Reshaping an antibody interface against UbiT

The target is the ubiquinone biosynthesis accessory factor UbiT from Gammaproteobacteria, and the binder is an antibody Fv. Every structure here is computed, and the effect of each change is inferred from those predictions rather than measured.

Target sequence: MQSPFRLRHRAIESLPNLMKLNLKMMPFFMQKAVGERLLNQFFSDAIQDDELYFLEDKVMAILVKDLDYLLNITVQNGRISLLPLTAKADVTLSANHDDLVYMMTRFEDPDTLFFKRKLKIEGETALGLEAKNWLDSMELDILPNWCKTPLMQYAHELKRIEASLPESTAVLTP

Starting design: VH: EVQLQQSGAELVKPGASVKLSCTASGFPLILVTSHWVKQRPEKGLEWIGRIYPFKGDIKYDPKFQDKATITADTSSNTAYLQLSSLTSEDTAVYYCAGYDSARKIYWGQGTTLTVSS VL: DIQMTQSPASLSASVGETVTITCRASGNRIKKLAWYQQKQGKSPQLLVYNAKKLADGVPSRFSGSGSGTQYSLKINSLQPEDFGSYYCQHFAKRTFTFGGGTKLEIK

Computed backbone of the complex, before any changes:
């Protein structure tokens, strides 16, 4: 049997593919029900403070490129709402899931990710700038305590795996 | 440098109208909610209303609903507060304040309005 | 609509003393509460935001506390430059609600 460290690394390396499969199998109505509950809980302070008003009647798409996942979000009556894939986005934020995790945990700042082209915002210029300003102002404590520790641990493991890859095996994995 | 520059002091007669201005520099006004605040001597700070040009959102405190009109001209980067049917109770310092999505607040220097016959 | 009740309306204290100003909301719990200092003839200056966080450049002798409907601004070891007016401010639904203010006079 492989050592616990090696098995843990293989399990974490498999997580993106497992997430991709599970998201692909989940119907939209389930994604909407669970996702809206989680997002409105996660960002309850931002909602209470009306920080997301710039999204009222606008659609932001979040494209998680390595998971092949598109999430259309809006704000309706002061709450986050998920829209089906057929919705027309006014702005699209795209990144790989690793970079989104790094941004949310502040392992990487949004300006660095934009400069490296790991994070892109395309669409309406004013809406894109509002979204970027909100991302720049986001603090780690906006997240509930029960998810901060697992998210931080995941970010650490992603960085550890990234640093341990030999150069020959790290080159361009599709 | 981020700055809100307000128009100069005004002396007006009762019953008249006045339009106060607040010009932003260092940031585009369309991305900022502009607030107006009234301060009479010994009465403290009173919120008048706001304008968020990106959404076309304007809201007034009910106390000022029939007194104040808030507008913005994003091409000149200027917000305006118009006060109508002036009385001595409108004599005050009026501040504009900008509040952006990064939760930073910027205050103008204030404009003194005196309503006197 | 939330009303903010601030007390005391005026306060006299000596340099070196510690003072506390309170602010009570009439409605639901408030998390986005700010404290402002205003010197005579000047614009209000932010001291505390999100109830407890000090604004940049604010001395550590200032502290905010509270939860639910009751909040406090504490000023430890008063200095001569702390003289002025203090206001609590609630921010919700992109509106400002101010408390009535506290005049801090130094003996």
């Amino acid at each position: 049997m492989q050592s616990p460290f090696r098995l843990r690394h293989r399990a974490i390396e498999s997580l993106p593919n497992l997430m991709k499969l599970n998201l692909k199998m989940m119907p939209f109505f389930m994604q909407k029900a669970v996702g809206e509950r989680l997002l409105n809980q996660f960002f309850s302070d931002a909602i209470q403070d009306d920080e997301l008003y710039f999204l009222e009647d606008k659609v932001m798409a979040i494209l998680v490129k390595d998971l092949d996942y598109l999430l259309n979000i809006t704000v309706q009556n002061g709450r986050i709402s998920l829209l089906p894939l057929t919705a027309k986005a006014d702005v699209t934020l795209s990144a790989n899931h690793d970079d989104l995790v790094y941004m949310m945990t502040r392992f990487e700042d949004p300006d660095t990710l934009f400069f490296k082209r790991k994070l892109k915002i395309e669409g309406e210029t004013a809406l894109g700038l509002e979204a970027k300003n909100w991302l720049d102002s986001m603090e780690l404590d906006i997240l509930p305590n029960w998810c901060k520790t697992p998210l931080m641990q995941y970010a650490h493991e992603l960085k550890r795996i990234e640093a341990s890859l030999p150069e020959s095996t790290a080159v361009l994995t599709p | 440098e981020v700055q809100l520059q307000q128009s100069g002091a005004e002396l007006v007669k009762p019953g008249a109208s006045v339009k106060l201005s607040c010009t932003a520099s260092g940031f585009p006004l369309i991305l900022v909610t502009s607030h107006w605040v009234k301060q009479r001597p010994e009465k403290g700070l009173e919120w008048i209303g706001r304008i968020y040009p990106f959404k076309g959102d304007i809201k007034y405190d009910p106390k000022f609903q029939d007194k104040a009109t808030i507008t913005a001209d994003t091409s000149s980067n200027t917000a305006y507060l118009q006060l109508s049917s002036l009385t001595s109770e409108d004599t005050a310092v009026y501040y504009c304040a900008g509040y952006d999505s990064a939760r930073k607040i910027y205050w103008g220097q204030g404009t003194t309005l005196t309503v006197s016959s | 609509d939330i009303q903010m009740t601030q007390s005391p309306a005026s306060l006299s204290a000596s340099v070196g003393e510690t003072v506390t100003i309170t602010c009570r909301a009439s409605g639901n719990r408030i998390k986005k509460l700010a404290w402002y200092q205003q010197k005579q003839g000047k614009s209000p200056q932010l001291l505390v935001y999100n109830a407890k966080k000090l604004a940049d450049g604010v001395p550590s002798r200032f502290s905010g506390s509270g939860s639910g409907t009751q909040y406090s601004l504490k000023i430890n070891s008063l200095q001569p430059e702390d003289f002025g007016s203090y206001y609590c401010q609630h921010f919700a639904k992109r509106t400002f609600t101010f408390g009535g203010g506290t005049k801090l006079e130094i003996k």

Numbering runs sequentially along each chain, not by an antibody scheme. Binder residues are labelled heavy or light, and all others belong to the target.

In the starting model, heavy Leu31 in CDR-H1 rests on a target helix at Ala126, Leu129 and Glu130. In CDR-H2, heavy Tyr52, Lys55 and Asp57 gather around target Tyr53, while heavy Phe54 meets target Phe54, Ala126 and Leu127. Heavy Tyr52 and Ser101 both hydrogen-bond to Glu130. The remaining contacts are largely electrostatic: heavy Arg103 pairs with Glu51, light Lys32 with Asp49 and Glu51, and light Lys53 with Glu139 and Asp141. This design is the first running best.

1. The first step combines heavy K55H + light F91K. Heavy Lys55 lies against target Tyr53 and hydrogen-bonds to the backbone of Glu56, while light Phe91 only grazes Asp49. The variant is a poorer predicted binder, and the starting design stays. No reliable pose emerges, but histidine may be too short to reach the backbone as lysine does.

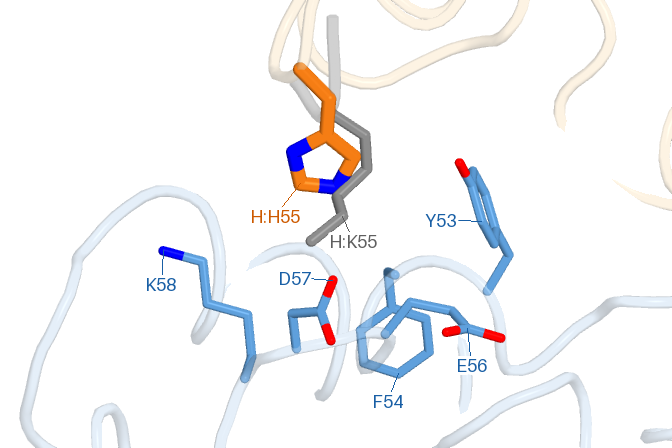
Heavy K55H overlaid on the earlier pose near target Tyr53 and Glu56, with the old side chain gray, the new one orange and target residues blue. Throughout, dashed lines are the polar contacts of just the one model drawn; the text goes by what most predictions agree on, which may be fewer bonds.

2. Next come heavy L31F + heavy R103F. Heavy Leu31 sits on Ala126, Leu129 and Glu130, and heavy Arg103 in CDR-H3 bonds to Glu51 and the backbone of Ser137. The pair is predicted to destabilize the complex and is dropped. With the binding geometry uncertain, either a ring crowding the helix or the missing salt bridge could be responsible.

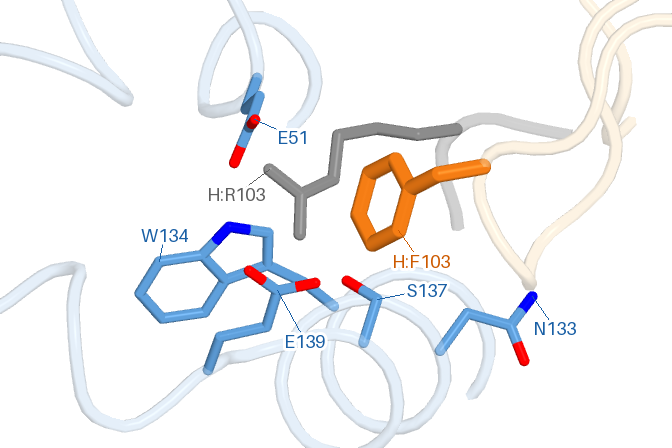
Heavy R103F superposed on the earlier pose, with target Glu51, Trp134 and Ser137.

3. Heavy L31V + light K93T shortens the same helix-facing leucine and replaces a CDR-L3 lysine that barely reaches Gln48 and Asp50. The result is a far better predicted binder and becomes the running best. Heavy Val31 keeps Ala126, Leu129 and Glu130 as partners, and light Thr93 just brushes Asp49 and Asp50. A compact side chain may seat more easily on the helix, but the contacts change too little to explain the gain or assign it to either change.

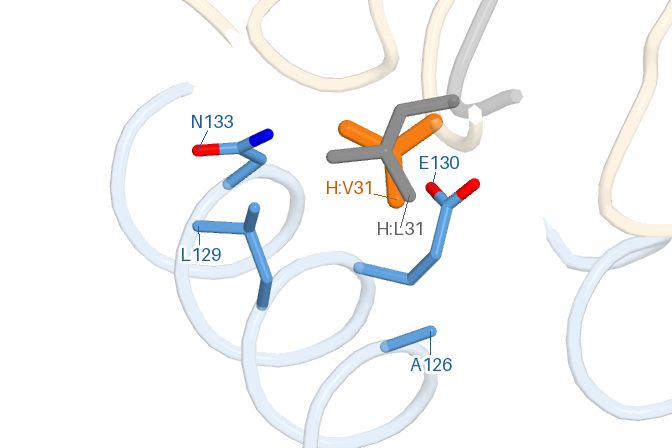
Heavy L31V beside target Ala126, Leu129 and Glu130.

4. Heavy V31M + heavy K55L alters the new valine on the helix, along with the lysine that touches target Tyr53, Phe54 and the Glu56 backbone. This is predicted to destabilize the complex severely, so the step 3 design stands. The variant cannot be placed with confidence. Leucine has no side-chain donor for the backbone hydrogen bond, and methionine may be too long for the spot valine fills.

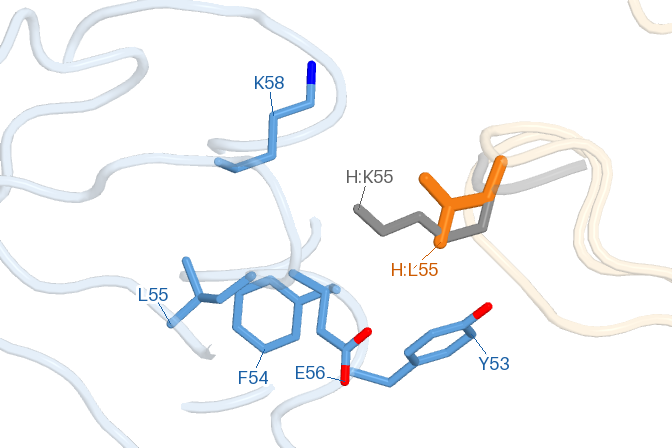
Heavy K55L laid onto the earlier pose near target Tyr53, Phe54 and Glu56.

5. This step makes heavy D57N + heavy S101D + light R29V. Heavy Asp57 leans on Tyr53, heavy Ser101 hydrogen-bonds to both the side chain and backbone of Glu130, and light Arg29 skims Gln48. A much poorer predicted binder results, and it is set aside. No dependable pose is available, though an aspartate facing Glu130 would plausibly be repelled. The other two changes may also contribute.

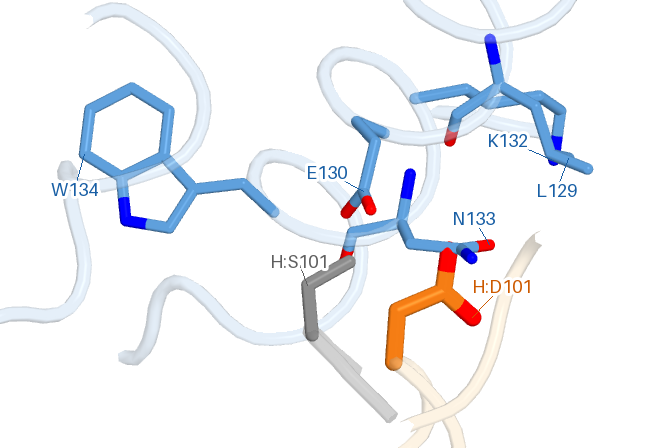
Heavy S101D overlaid on the earlier pose, with target Glu130, Asn133 and Trp134.

6. Heavy Y52N + heavy D57V + light R29P replaces two residues that contact Tyr53, plus the arginine at the edge of Gln48. Heavy Tyr52 also packs against Glu130 and hydrogen-bonds to it. The prediction is a strongly destabilized complex with no clear pose, and the running best is unchanged. Asparagine is probably too small to span both target residues, and proline might distort CDR-L1.

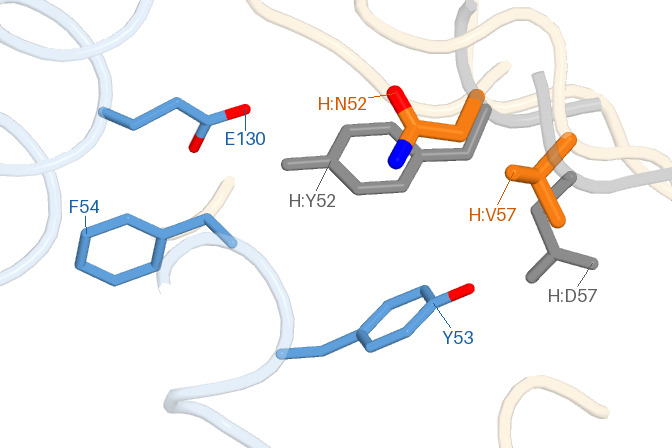
Heavy Y52N + heavy D57V superposed on the earlier pose around target Tyr53, Phe54 and Glu130.

7. In heavy S101I + light N50K + light A92P, the serine bonded to Glu130 is exchanged along with two peripheral residues. Light Asn50 hardly touches Glu139, and light Ala92 has no steady partner. Predicted binding is about the same, and the changes are not kept. Heavy Ile101 packs against Glu51, Asn133, Trp134 and Ser137, light Lys50 grazes Asp49 and Glu51, and light Pro92 stays clear of the target. Elsewhere, heavy Asp57 gains a hydrogen bond to Tyr53 and light Lys31 meets Gln48. The added contacts may roughly repay the serine's lost hydrogen bonds.

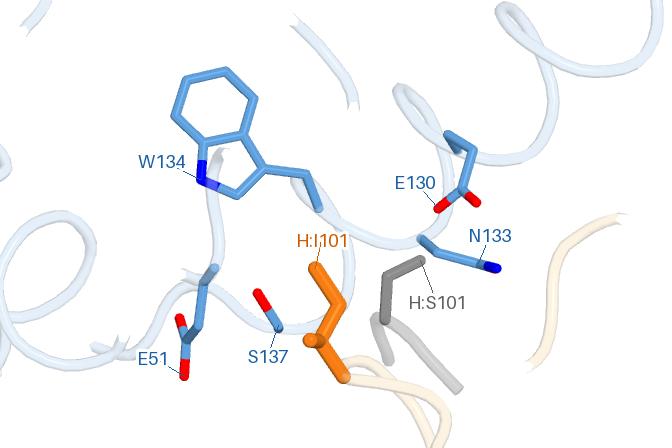
Heavy S101I among target Glu51, Glu130, Asn133, Trp134 and Ser137.

8. Heavy Y52M + light K32R changes the tyrosine spanning Tyr53 and Glu130, and a CDR-L1 lysine that touches Asp49 and pairs with Glu51. The variant is a far poorer predicted binder, lacks a trustworthy pose and is discarded. Arginine preserves the charge, whereas methionine has neither ring nor hydroxyl, so losing the tyrosine is the likelier cause.

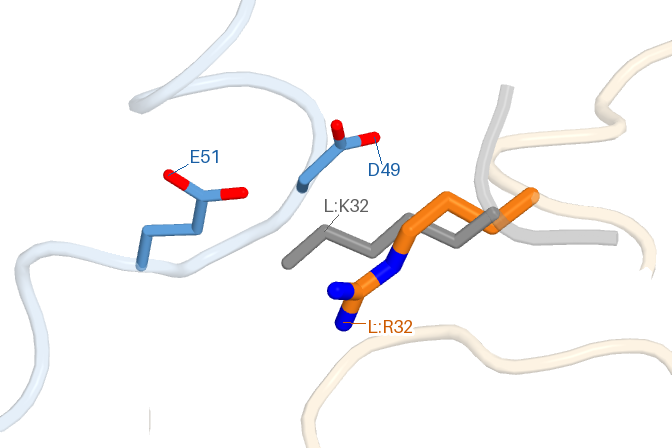
Light K32R laid onto the earlier pose beside target Asp49 and Glu51.

9. Heavy V31D + light R29K acts on the valine against Ala126, Leu129 and Glu130, and on the arginine that brushes Gln48. Together they are predicted to destabilize the complex greatly, and neither is retained. The pose is unresolved, but aspartate would put a charge on a partly nonpolar patch beside the like-charged Glu130.

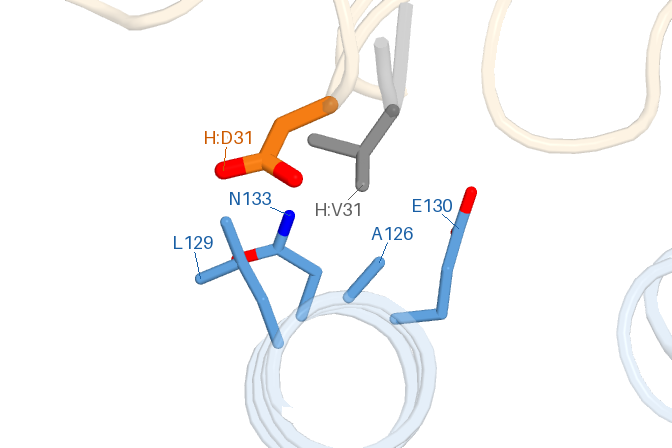
Heavy V31D overlaid on the earlier pose at target Ala126, Leu129 and Glu130.

10. Heavy Y52I + light A92S + light T93K again replaces the tyrosine on Tyr53 and Glu130. Light Ala92 has no regular contact, and light Thr93 is just within reach of Asp49 and Asp50. This too is a much poorer predicted binder, with no convincing pose, so the step 3 design remains. Isoleucine cannot hydrogen-bond to Glu130 through its side chain, though undoing the step 3 change at light 93 may also matter.

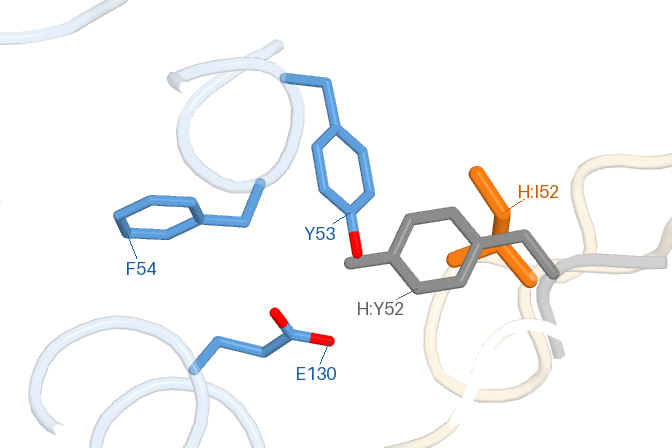
Heavy Y52I with target Tyr53, Phe54 and Glu130.

11. The next pair is heavy D100N + light K31R. Heavy Asp100 in CDR-H3 makes no steady contact, while light Lys31 in CDR-L1 forms a salt bridge with Asp45. The changes are predicted to stabilize the complex, giving a new running best. Light Arg31 keeps that bridge, packs against Gln48 and Asp49, and hydrogen-bonds to Gln48. Heavy Asn100 lightly touches Asn133, and heavy Asp57 gains a hydrogen bond to Tyr53. Arginine's broad guanidinium group can serve several partners, and removing a negative charge near this acidic surface may help as well.

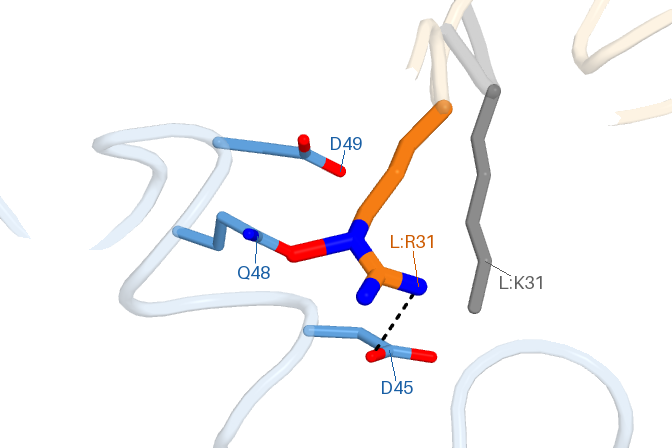
Light K31R beside target Asp45, Gln48 and Asp49.

12. Heavy S101H + heavy A102S + heavy R103I rewrites a stretch of CDR-H3. Heavy Ser101 bonds to Glu130, heavy Ala102 rests on Asn133, and heavy Arg103 touches Ser137 and pairs with Glu51. The outcome is a poorer predicted binder, which is not carried forward. Heavy His101 is well connected, packing on target Phe54, Asn133 and Trp134 and hydrogen-bonding to Glu51, Glu130 and Ser137. However, heavy Ser102 only grazes Ser137, heavy Ile103 has no steady partner, and heavy Asp57 loses its bond to Tyr53. Those losses seem to outweigh what the histidine adds.

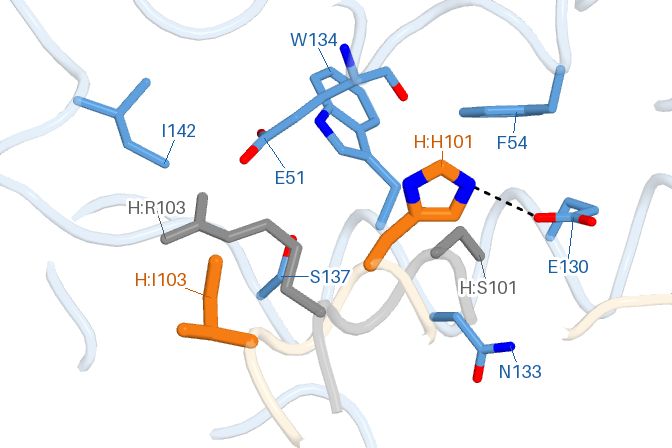
Heavy S101H + heavy R103I with target Glu51, Phe54, Glu130, Asn133, Trp134 and Ser137.

13. Heavy I30T + heavy T33S changes the CDR-H1 residues on either side of heavy Val31. Heavy Ile30 packs on Ala126, and heavy Thr33 has no consistent target contact. The pair is predicted to destabilize the complex sharply, leaving the step 11 design in place. Heavy Thr30 barely meets Glu130, and heavy Ser33 still lacks a partner. Heavy Pro28 loses Leu129, and heavy Val31 loses Ala126 and Glu130. Despite gains elsewhere, including a salt bridge from light Arg31 to Glu51, the loop appears to slip on the helix, perhaps because heavy Thr33 supports its shape.

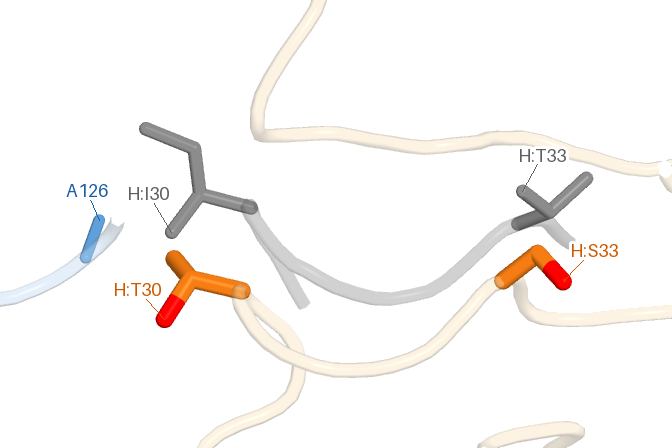
Heavy I30T + heavy T33S near target Ala126.

14. Heavy Y52R + heavy R103T replaces the tyrosine on Tyr53 and Glu130 and the arginine on Glu51 and Ser137. The variant is a far poorer predicted binder and is rejected. Heavy Arg52 still touches Tyr53 but leaves Glu130 for a salt bridge with Asp50, and heavy Thr103 makes no lasting contact. Heavy Pro28 loses Leu129, heavy Val31 loses Glu130, and heavy Asp57 loses its bond to Tyr53. New ion pairs, including light Arg31 with Glu51, apparently cannot make up for the looser hold on the helix.

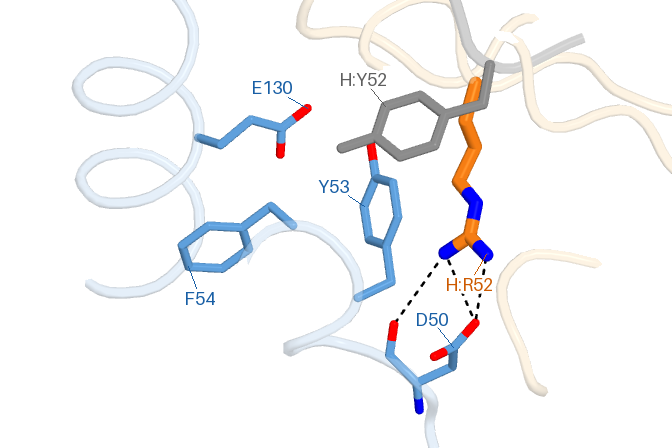
Heavy Y52R among target Asp50, Tyr53, Phe54 and Glu130.

15. Heavy I30T + heavy R103F + light F91Y changes the isoleucine on Ala126, the arginine on Glu51 and Ser137, and a CDR-L3 ring that now has no steady contact. This combination is predicted to stabilize the complex and becomes the running best. Heavy Thr30 grazes Ala126, light Tyr91 stays off the target, and heavy Phe103 packs on Glu51. Light Arg31 trades its salt bridge with Asp45 for one with Glu51, hydrogen-bonds to the Asp45 backbone and reaches Ile142. Glu51 thus keeps a packing partner at heavy 103 while gaining a charged one, which may explain the improvement. No change is isolated, but the result shifts suspicion toward heavy L31F in step 2 and heavy T33S in step 13.

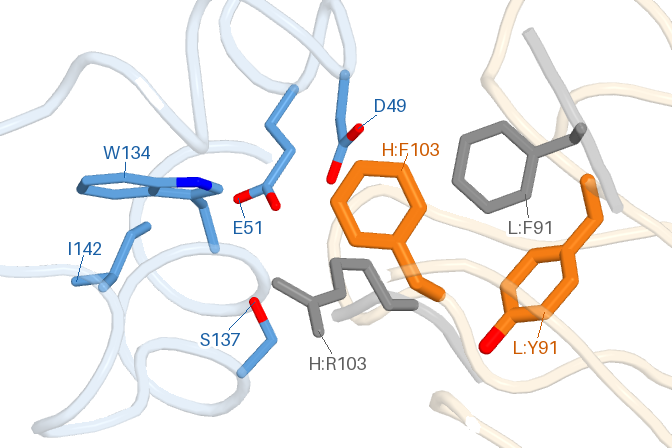
Heavy R103F + light F91Y with target Asp49, Glu51, Trp134, Ser137 and Ile142.

The step 15 design is the best overall, a far better predicted binder than the start, with a confidently modelled interface. It carries heavy I30T + L31V + D100N + R103F and light K31R + F91Y + K93T.

Final design: VH: EVQLQQSGAELVKPGASVKLSCTASGFPLTVVTSHWVKQRPEKGLEWIGRIYPFKGDIKYDPKFQDKATITADTSSNTAYLQLSSLTSEDTAVYYCAGYNSAFKIYWGQGTTLTVSS VL: DIQMTQSPASLSASVGETVTITCRASGNRIRKLAWYQQKQGKSPQLLVYNAKKLADGVPSRFSGSGSGTQYSLKINSLQPEDFGSYYCQHYATRTFTFGGGTKLEIK

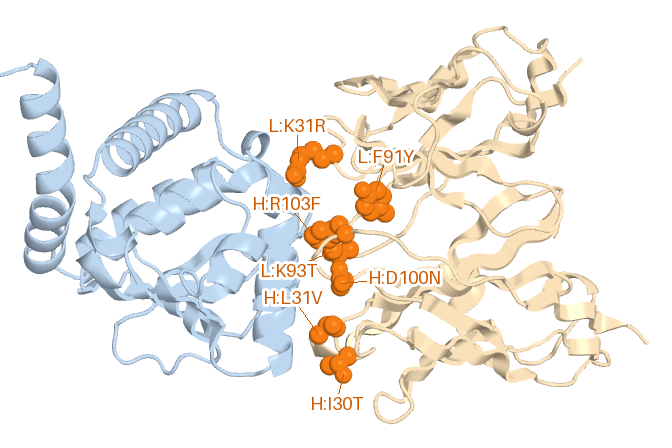
The whole final complex, with the target pale blue, the binder pale orange and the side chains that differ from the start as orange spheres.

The predictions favor a binder that grips the target's Ala126 to Glu130 helix and Tyr53 together. That calls for a compact nonpolar side chain at heavy 31, where valine appears in the best designs, and for tyrosine at heavy 52 to link Tyr53 with Glu130. Every variant replacing that tyrosine fares much worse, although each carries other changes. Heavy Phe54 supplies packing, though it is never varied, and heavy Lys55 supplies reach to the Glu56 backbone. At heavy 101, serine's hydrogen bonding to Glu130 is favored, with isoleucine a possible alternative. Heavy 103 appears to need a side chain that reaches Glu51, as arginine and phenylalanine do and isoleucine and threonine do not.

On the light chain, the predictions favor positive charges: Arg29, Arg31 and Lys32 against target Asp45, Asp49 and Glu51, and Lys53 against Glu139. They argue against aspartate near Glu130, long or aromatic replacements at heavy 31, and trimming heavy Thr33 merely because it does not touch the target. Since every step combines changes, these preferences remain inferences.